Biochemist: The site on this DUF982 domain-containing protein from Phyllobacterium mixes greasy side chains with acids and bases. How does an 86-residue minibinder cover the former while accommodating the charges?

The target: MNTAAAMRKLSFPYVTIETGRTGTLRNITCVEEAFEWLTLYWPKQYRGARWSMAHQACIDATNRKASVTSVQKAFIEAAKEAGIYFNQQKFPVRT

The starting binder: MSEEMKKELEEVLKFMEKKKNKPSKEEIAKLSNKIFKLIMKIIKELDSGDVSKKEAEELEEILKQFVRIILKLREMMEEKEEKANQ

The two are predicted to dock like this:
Amino acid sequence: MNTAAAMRKLSFPYVTIETGRTGTLRNITCVEEAFEWLTLYWPKQYRGARWSMAHQACIDATNRKASVTSVQKAFIEAAKEAGIYFNQQKFPVRT
Amino acid sequence: MSEEMKKELEEVLKFMEKKKNKPSKEEIAKLSNKIFKLIMKIIKELDSGDVSKKEAEELEEILKQFVRIILKLREMMEEKEEKANQ
Repeated sequence: MNTAAAMRKLSFPYVTIETGRTGTLRNITCVEEAFEWLTLYWPKQYRGARWSMAHQACIDATNRKASVTSVQKAFIEAAKEAGIYFNQQKFPVRT
Repeated sequence: MSEEMKKELEEVLKFMEKKKNKPSKEEIAKLSNKIFKLIMKIIKELDSGDVSKKEAEELEEILKQFVRIILKLREMMEEKEEKANQ
């Protein structure tokens, strides 16, 4: 823990997404990272309703109008909609 | 649309420079919401498929700048919260 009042990220329990053609896994750990991914790196064909909700939730959280937990949940739904959500239990069970 | 968004970016940067050390929490939130609406307009235009490669590259650069500004505004909001609690 920092000894002074220091700025901290709006952190949530990480959400893993599968990115790129090789399936590289990335852990998204905070509202800031989620916002960057939703805005800059999201697959164009999957910018649907869940993506829009997650995108708005990020802004609401930065303005103190939504919880980081609500962002995490919305981001998971957006990732599922885009087919990039990684659930580690799925991979161990696939065979 | 890139010319319109360049003007919007210039206006935001001018406001940020004029207020860079002292915007109120309300000003930060209002600007964040304005920028978010501009971000959504850019994304909608990029997704329309009616944008040339040159215009898309220009809009994507503007989009990156708006994201950086949103994150800066979040840092400023957090600094005000910490000062209020000290």

Structural biologist: The target's helices present F35, L40, W51 and I59 alongside E32 and E36, while its loops carry R8, K44, R47 and R64. The binder faces them with its second and third helices. All structures and effects here are computed, with no experimental confirmation. Each mutation is in the binder, and we compare each mutant with the reference, the best design so far.

Biochemist: V67, in helix 3, rests against the target's F35, T39 and L40. Does V67A reduce predicted affinity?

Structural biologist: Yes, sharply, and no reliable pose emerges. Losing two methyl groups probably leaves this nonpolar patch underfilled.

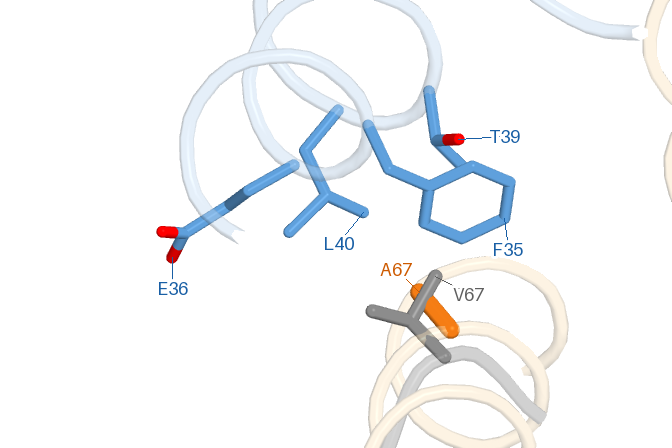
V67A near target F35, E36, T39 and L40, with the old side chain gray, the new one orange and target residues blue. In every panel, a dashed line is a polar contact in that particular model; the description keeps to bonds found in a majority of the models.

Biochemist: F36, in helix 2, lies against target F35, H55, Q56 and I59. Is F36A deleterious to modelled binding?

Structural biologist: Yes, deleterious. Alanine keeps only I59, and binder E75 and E78 lose target M7. The ring presumably spans a surface that a methyl cannot cover.

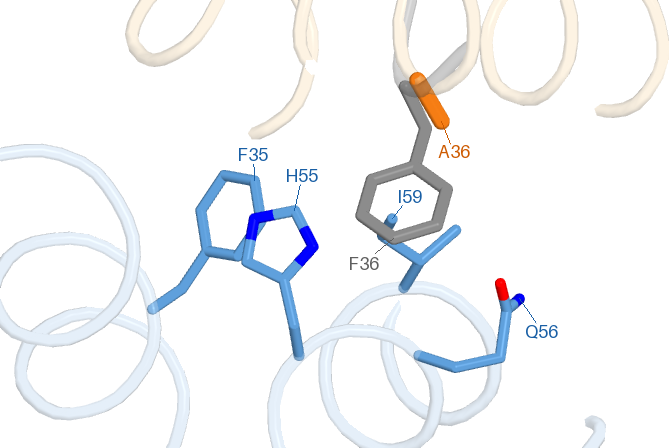
F36A with target F35, H55, Q56 and I59.

Biochemist: Suppose the reference acquires V67L+E75Y, changing that valine and a helix 3 glutamate touching target M7. Which way does predicted binding move?

Structural biologist: Far downward, with no dependable pose. Position 67 may need valine's exact size and shape, but the tyrosine could also be responsible.

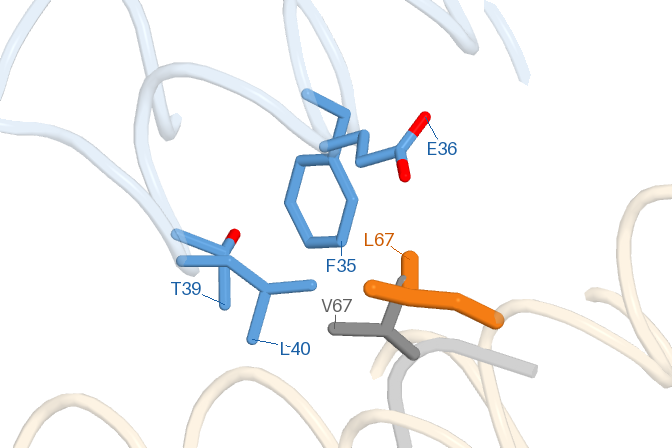
V67L beside target F35, E36, T39 and L40.

Biochemist: P23 sits in a binder loop, without steady target contact. Does P23M tend to improve or spoil modelled binding?

Structural biologist: It improves it, and this mutant becomes the reference. The methionine makes no steady contact either. Binder I39 picks up target F35, while binder M40 loses target H55. Replacing proline might let the helices settle differently, but the contacts offer no clear explanation.

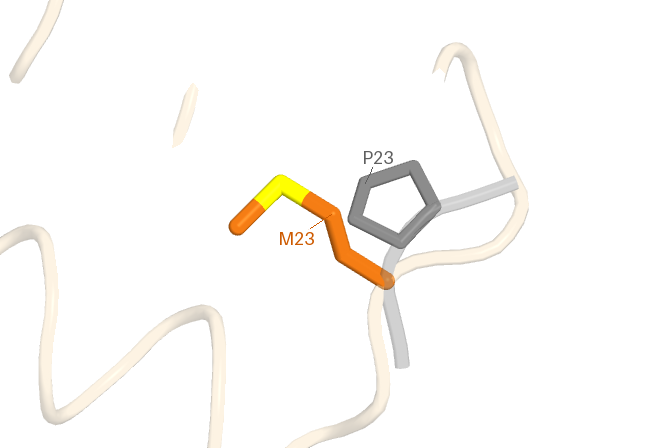
P23M, with no target residue close enough to draw.

Biochemist: D47, in helix 2, touches target K44 and forms a salt bridge with target R47. Tell me what D47M does to predicted affinity.

Structural biologist: It lowers it drastically, and the binder cannot be placed with confidence. Methionine has no charge to offer these two bases, which likely accounts for the loss.

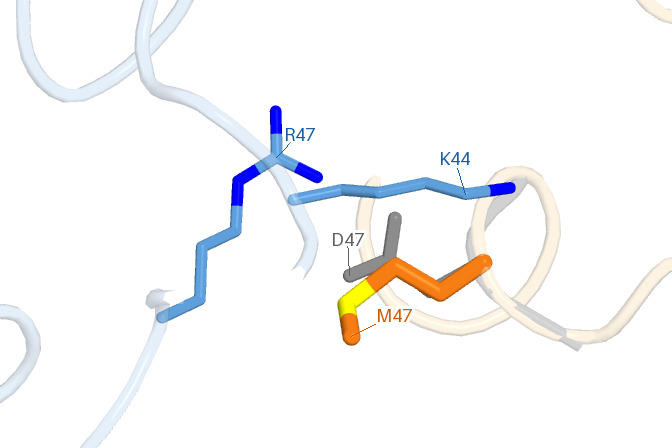
D47M near target K44 and R47, with the mutant laid onto the reference pose.

Biochemist: E79, late in helix 3, only grazes target M7. Does E79P reduce computed affinity?

Structural biologist: No, it leaves it about as is, so the reference stays. Proline has no steady target contact, and binder D47 adds packing against target R47. Proline usually disrupts helices, but perhaps that costs little this near the chain's end.

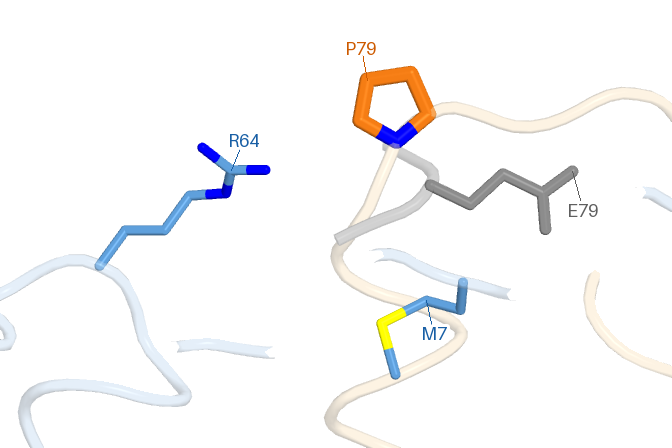
E79P with target M7 and R64.

Biochemist: E11, in helix 1, has no steady partner, and L71, in helix 3, leans on target E32 and E36. Is E11K+L71R deleterious in the prediction?

Structural biologist: No, it is neutral, and we keep neither. K11 stays off the interface, while R71 forms a salt bridge with target E36. Other contacts shuffle: binder F36, for instance, trades target H55 and Q56 for T62. The new charge pair may merely offset lost packing.

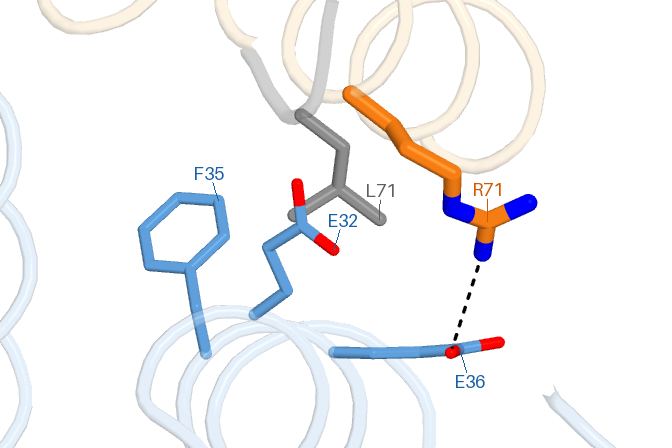
L71R beside target E32, F35 and E36.

Biochemist: L63, in helix 3, nestles against target T39 and L40. If the reference takes on L63H, where does modelled binding go?

Structural biologist: Downward. The binder adopts a different pose, with histidine only brushing target T62 and N63. A flat, polar ring is probably a poor substitute for leucine's branched hydrocarbon.

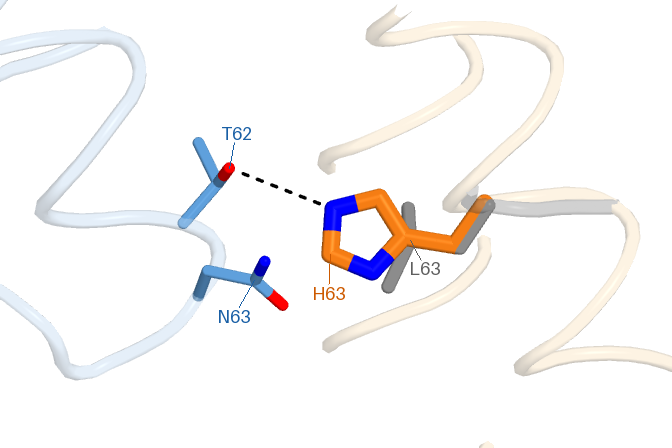
L63H near target T62 and N63, with the old binder laid onto the new pose.

Biochemist: In the reference, N33 in helix 2 skims target I59 and N63, and E81 in helix 3 packs and pairs with target R64. Does N33K+E81P improve or spoil predicted binding?

Structural biologist: It spoils it badly. K33 just reaches target N63, and P81 has no steady contact. Binder A29, I70 and M77 lose target N63, I59 and R64, respectively, although binder M40 regains H55. The lysine may fit poorly or the proline may distort the helix; this pair cannot tell us which.

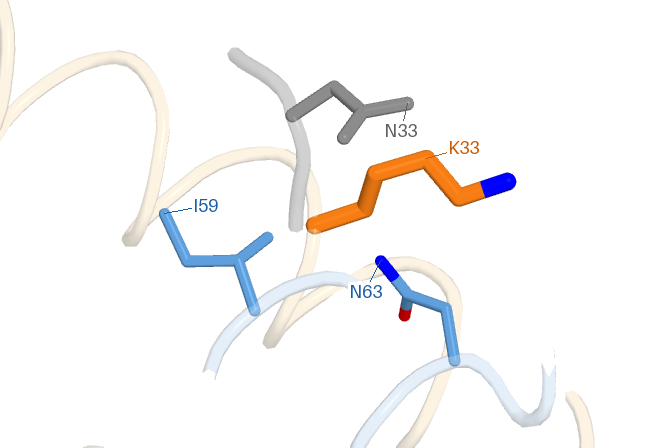
N33K with target I59 and N63.

Biochemist: Take F36V+E79D, replacing the ring against target F35, H55, Q56 and I59 and the glutamate grazing M7. What does that do to expected affinity?

Structural biologist: It lowers it greatly. V36 holds only I59, D79 has no steady partner, and binder A29, I39 and I70 lose their grip on target N63, F35 and I59, respectively. I suspect the missing ring, since F36A alone hurts and position 79 tolerates proline, though E79D is not separated out.

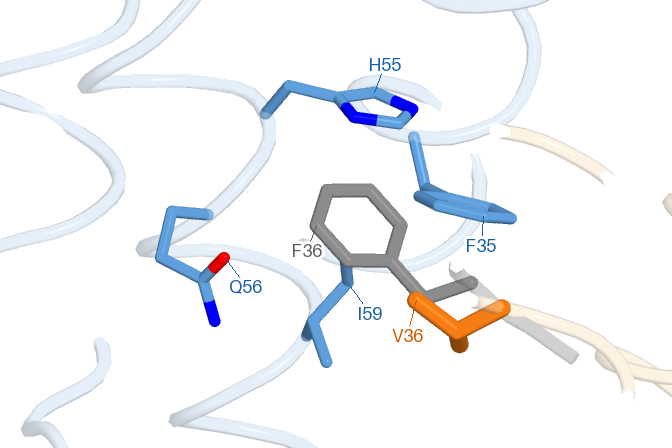
F36V among target F35, H55, Q56 and I59.

Biochemist: Does E81A, at the glutamate that pairs with target R64, reduce predicted affinity?

Structural biologist: No, it stays about level, and the reference stands. Alanine still touches R64 without the salt bridge. That charge pair apparently adds little, so its loss alone is unlikely to explain N33K+E81P.

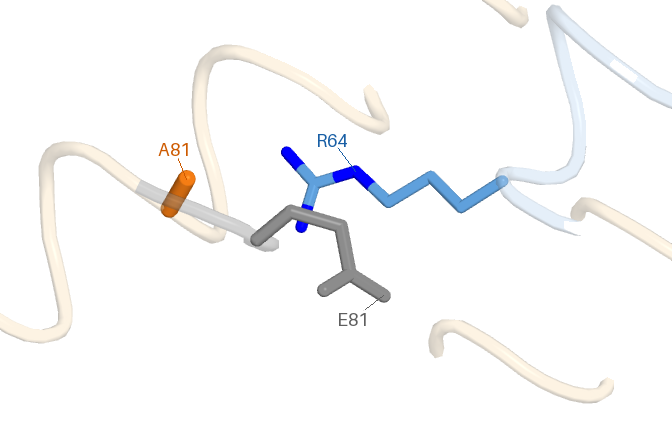
E81A next to target R64.

Biochemist: D47 faces target K44 and R47, and L71 faces target E32 and E36. Is D47R+L71R deleterious to computed binding?

Structural biologist: Yes, and the pose shifts. The binder's new R47 packs against the target's R47 and hydrogen-bonds to its backbone. R71 pairs with both glutamates, and binder E60 with target K44, while binder F36 again trades H55 and Q56 for T62. Since L71R is tolerated alongside E11K, the likelier cause is losing the acid at 47, consistent with D47M. Extra salt bridges do not guarantee a better design.

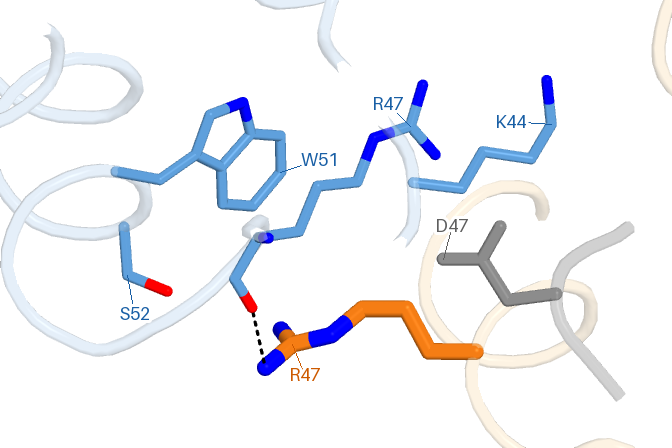
D47R near target K44, R47, W51 and S52.

Biochemist: E78, in helix 3, touches target M7. Were the reference to acquire E78Q, which way would predicted binding move?

Structural biologist: Upward, and this is the new reference. Q78 keeps M7, adds packing against target R8 and hydrogen-bonds to its backbone. Binder M40 also recovers target H55. An amide can donate a hydrogen bond where a carboxylate cannot, which may suit this loop.

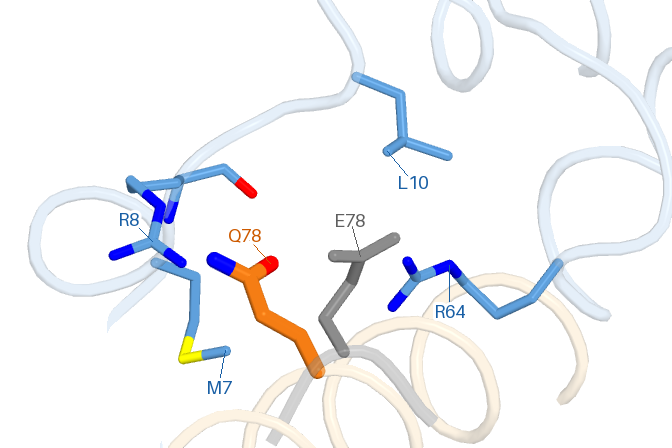
E78Q with target M7, R8, L10 and R64.

Biochemist: R74, in helix 3, hydrogen-bonds to the target's R8 backbone, contacts L10, E32 and T62, and forms a salt bridge with E32. E81 pairs with target R64. Does R74K+E81V tend to improve or spoil modelled binding?

Structural biologist: It improves it, so both carry forward. K74 preserves all of arginine's contacts, V81 only brushes R64, and binder D47 gains packing on target R47. Lysine may fit more comfortably, but the contacts do not explain the gain, and neither mutation can claim it alone.

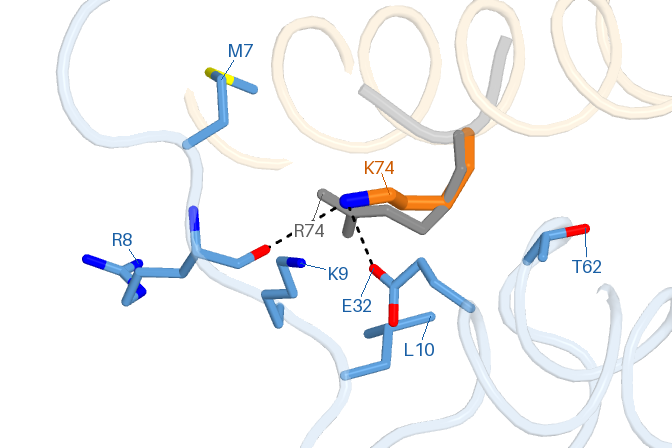
R74K among target M7, R8, K9, L10, E32 and T62.

Biochemist: Back to F36, against target F35, H55, Q56 and I59. Tell me what F36L does to predicted affinity.

Structural biologist: It lowers it steeply, leaving no trustworthy pose. Together with alanine and valine, this suggests that greasiness is insufficient and the site needs the broad, flat ring.

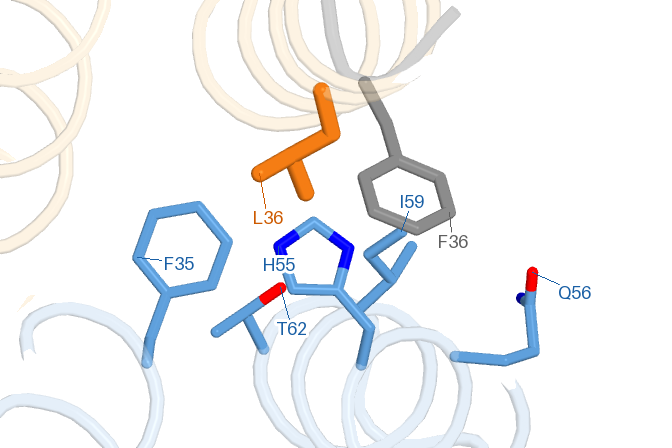
F36L with target F35, H55, Q56, I59 and T62.

Biochemist: In helix 2, I39 contacts target F35, and L46 lightly touches target K44. Does I39W+L46Q reduce modelled affinity?

Structural biologist: Yes, severely. The binder sits differently, with W39 against target I59, T62 and N63, and Q46 without a steady partner. Tryptophan may be too bulky for the original arrangement, or glutamine may unsettle the binder's own packing.

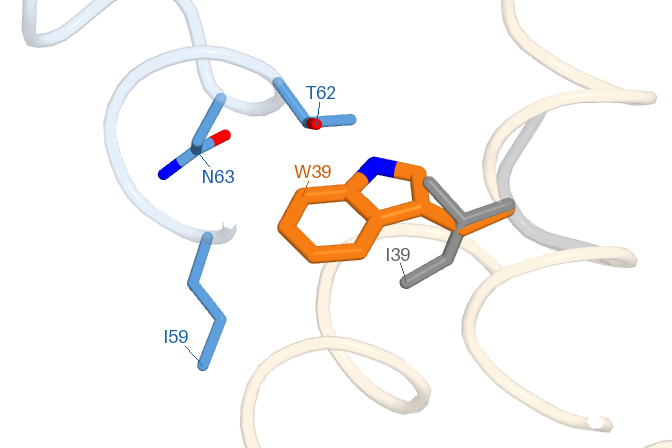
I39W near target I59, T62 and N63, with the old binder laid onto the new pose.

Biochemist: K83, toward the end of helix 3, has no steady target contact. Is K83Y deleterious to predicted binding?

Structural biologist: No, it is neutral, and we leave it out. Tyrosine finds no steady partner either, so the position probably lies outside the working interface.

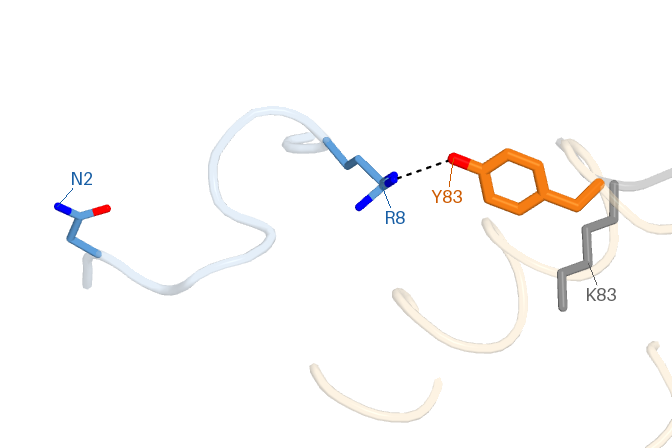
K83Y with target N2 and R8.

Biochemist: S32, in helix 2, just reaches target N63. If the reference acquires S32T, where does computed binding go?

Structural biologist: Probably nowhere, so the reference is unchanged. Threonine packs against target I59 and N63, but binder E82 loses its salt bridge to target R8. The two changes may cancel, or both may be minor.

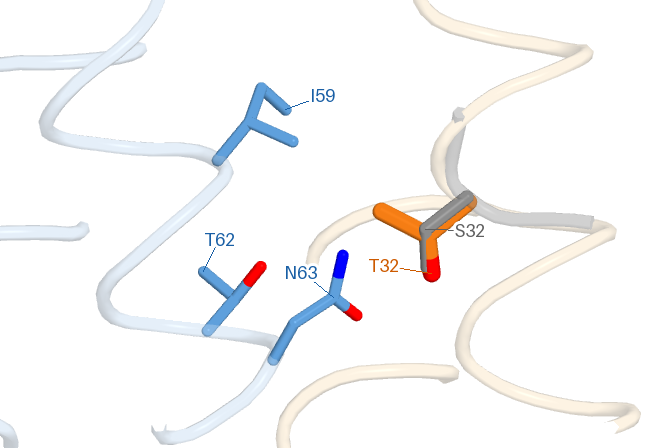
S32T beside target I59, T62 and N63.

Biochemist: Consider L63, against target T39 and L40. Does L63F improve or spoil predicted binding?

Structural biologist: It spoils it heavily, and no convincing pose remains. Phenylalanine is nonpolar, so with the histidine result I infer that a rigid ring is the wrong shape here.

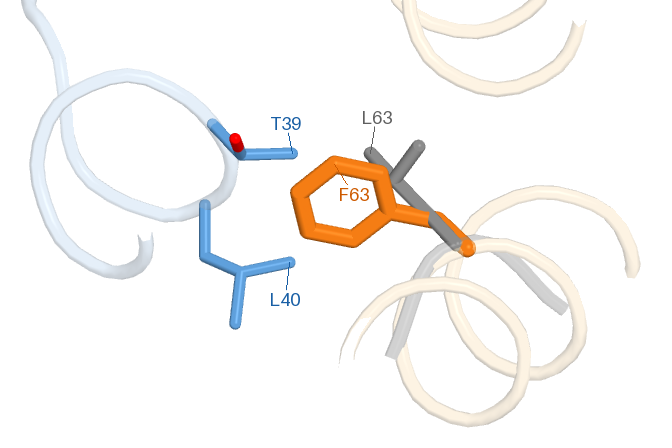
L63F near target T39 and L40, with the mutant laid onto the reference pose.

Biochemist: Which design comes out best overall?

Structural biologist: The one carrying P23M+R74K+E78Q+E81V, which is predicted to bind far better than the start and has a confidently modelled interface.

Its sequence: MSEEMKKELEEVLKFMEKKKNKMSKEEIAKLSNKIFKLIMKIIKELDSGDVSKKEAEELEEILKQFVRIILKLKEMMQEKVEKANQ

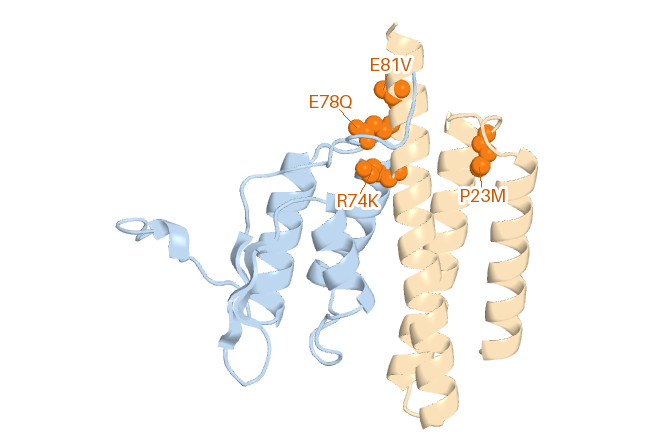
The final complex, with the target pale blue, the binder pale orange and side chains that differ from the start as orange spheres.

Biochemist: So what does this target want from a binder?

Structural biologist: The predictions favor a closely fitted nonpolar center: the binder's F36 across target F35, H55, Q56 and I59, its V67 against F35, T39 and L40, and its L63 against T39 and L40. Binder I39, M40, I43 and I70 extend that surface, though none is varied alone.

Around it, they favor an acid at binder 47 facing target K44 and R47, and glutamine at 78 to hydrogen-bond with the target's R8 backbone. The best design also has lysine at 74 pairing with target E32, introduced together with valine at 81, and methionine at 23, whose benefit is unexplained. Binder positions 32, 79, 81 and 83 each tolerate some change.

The predictions argue against smaller or aliphatic side chains at 36, shrinking 67 and possibly enlarging it, rings at 63, and giving up the negative charge at 47.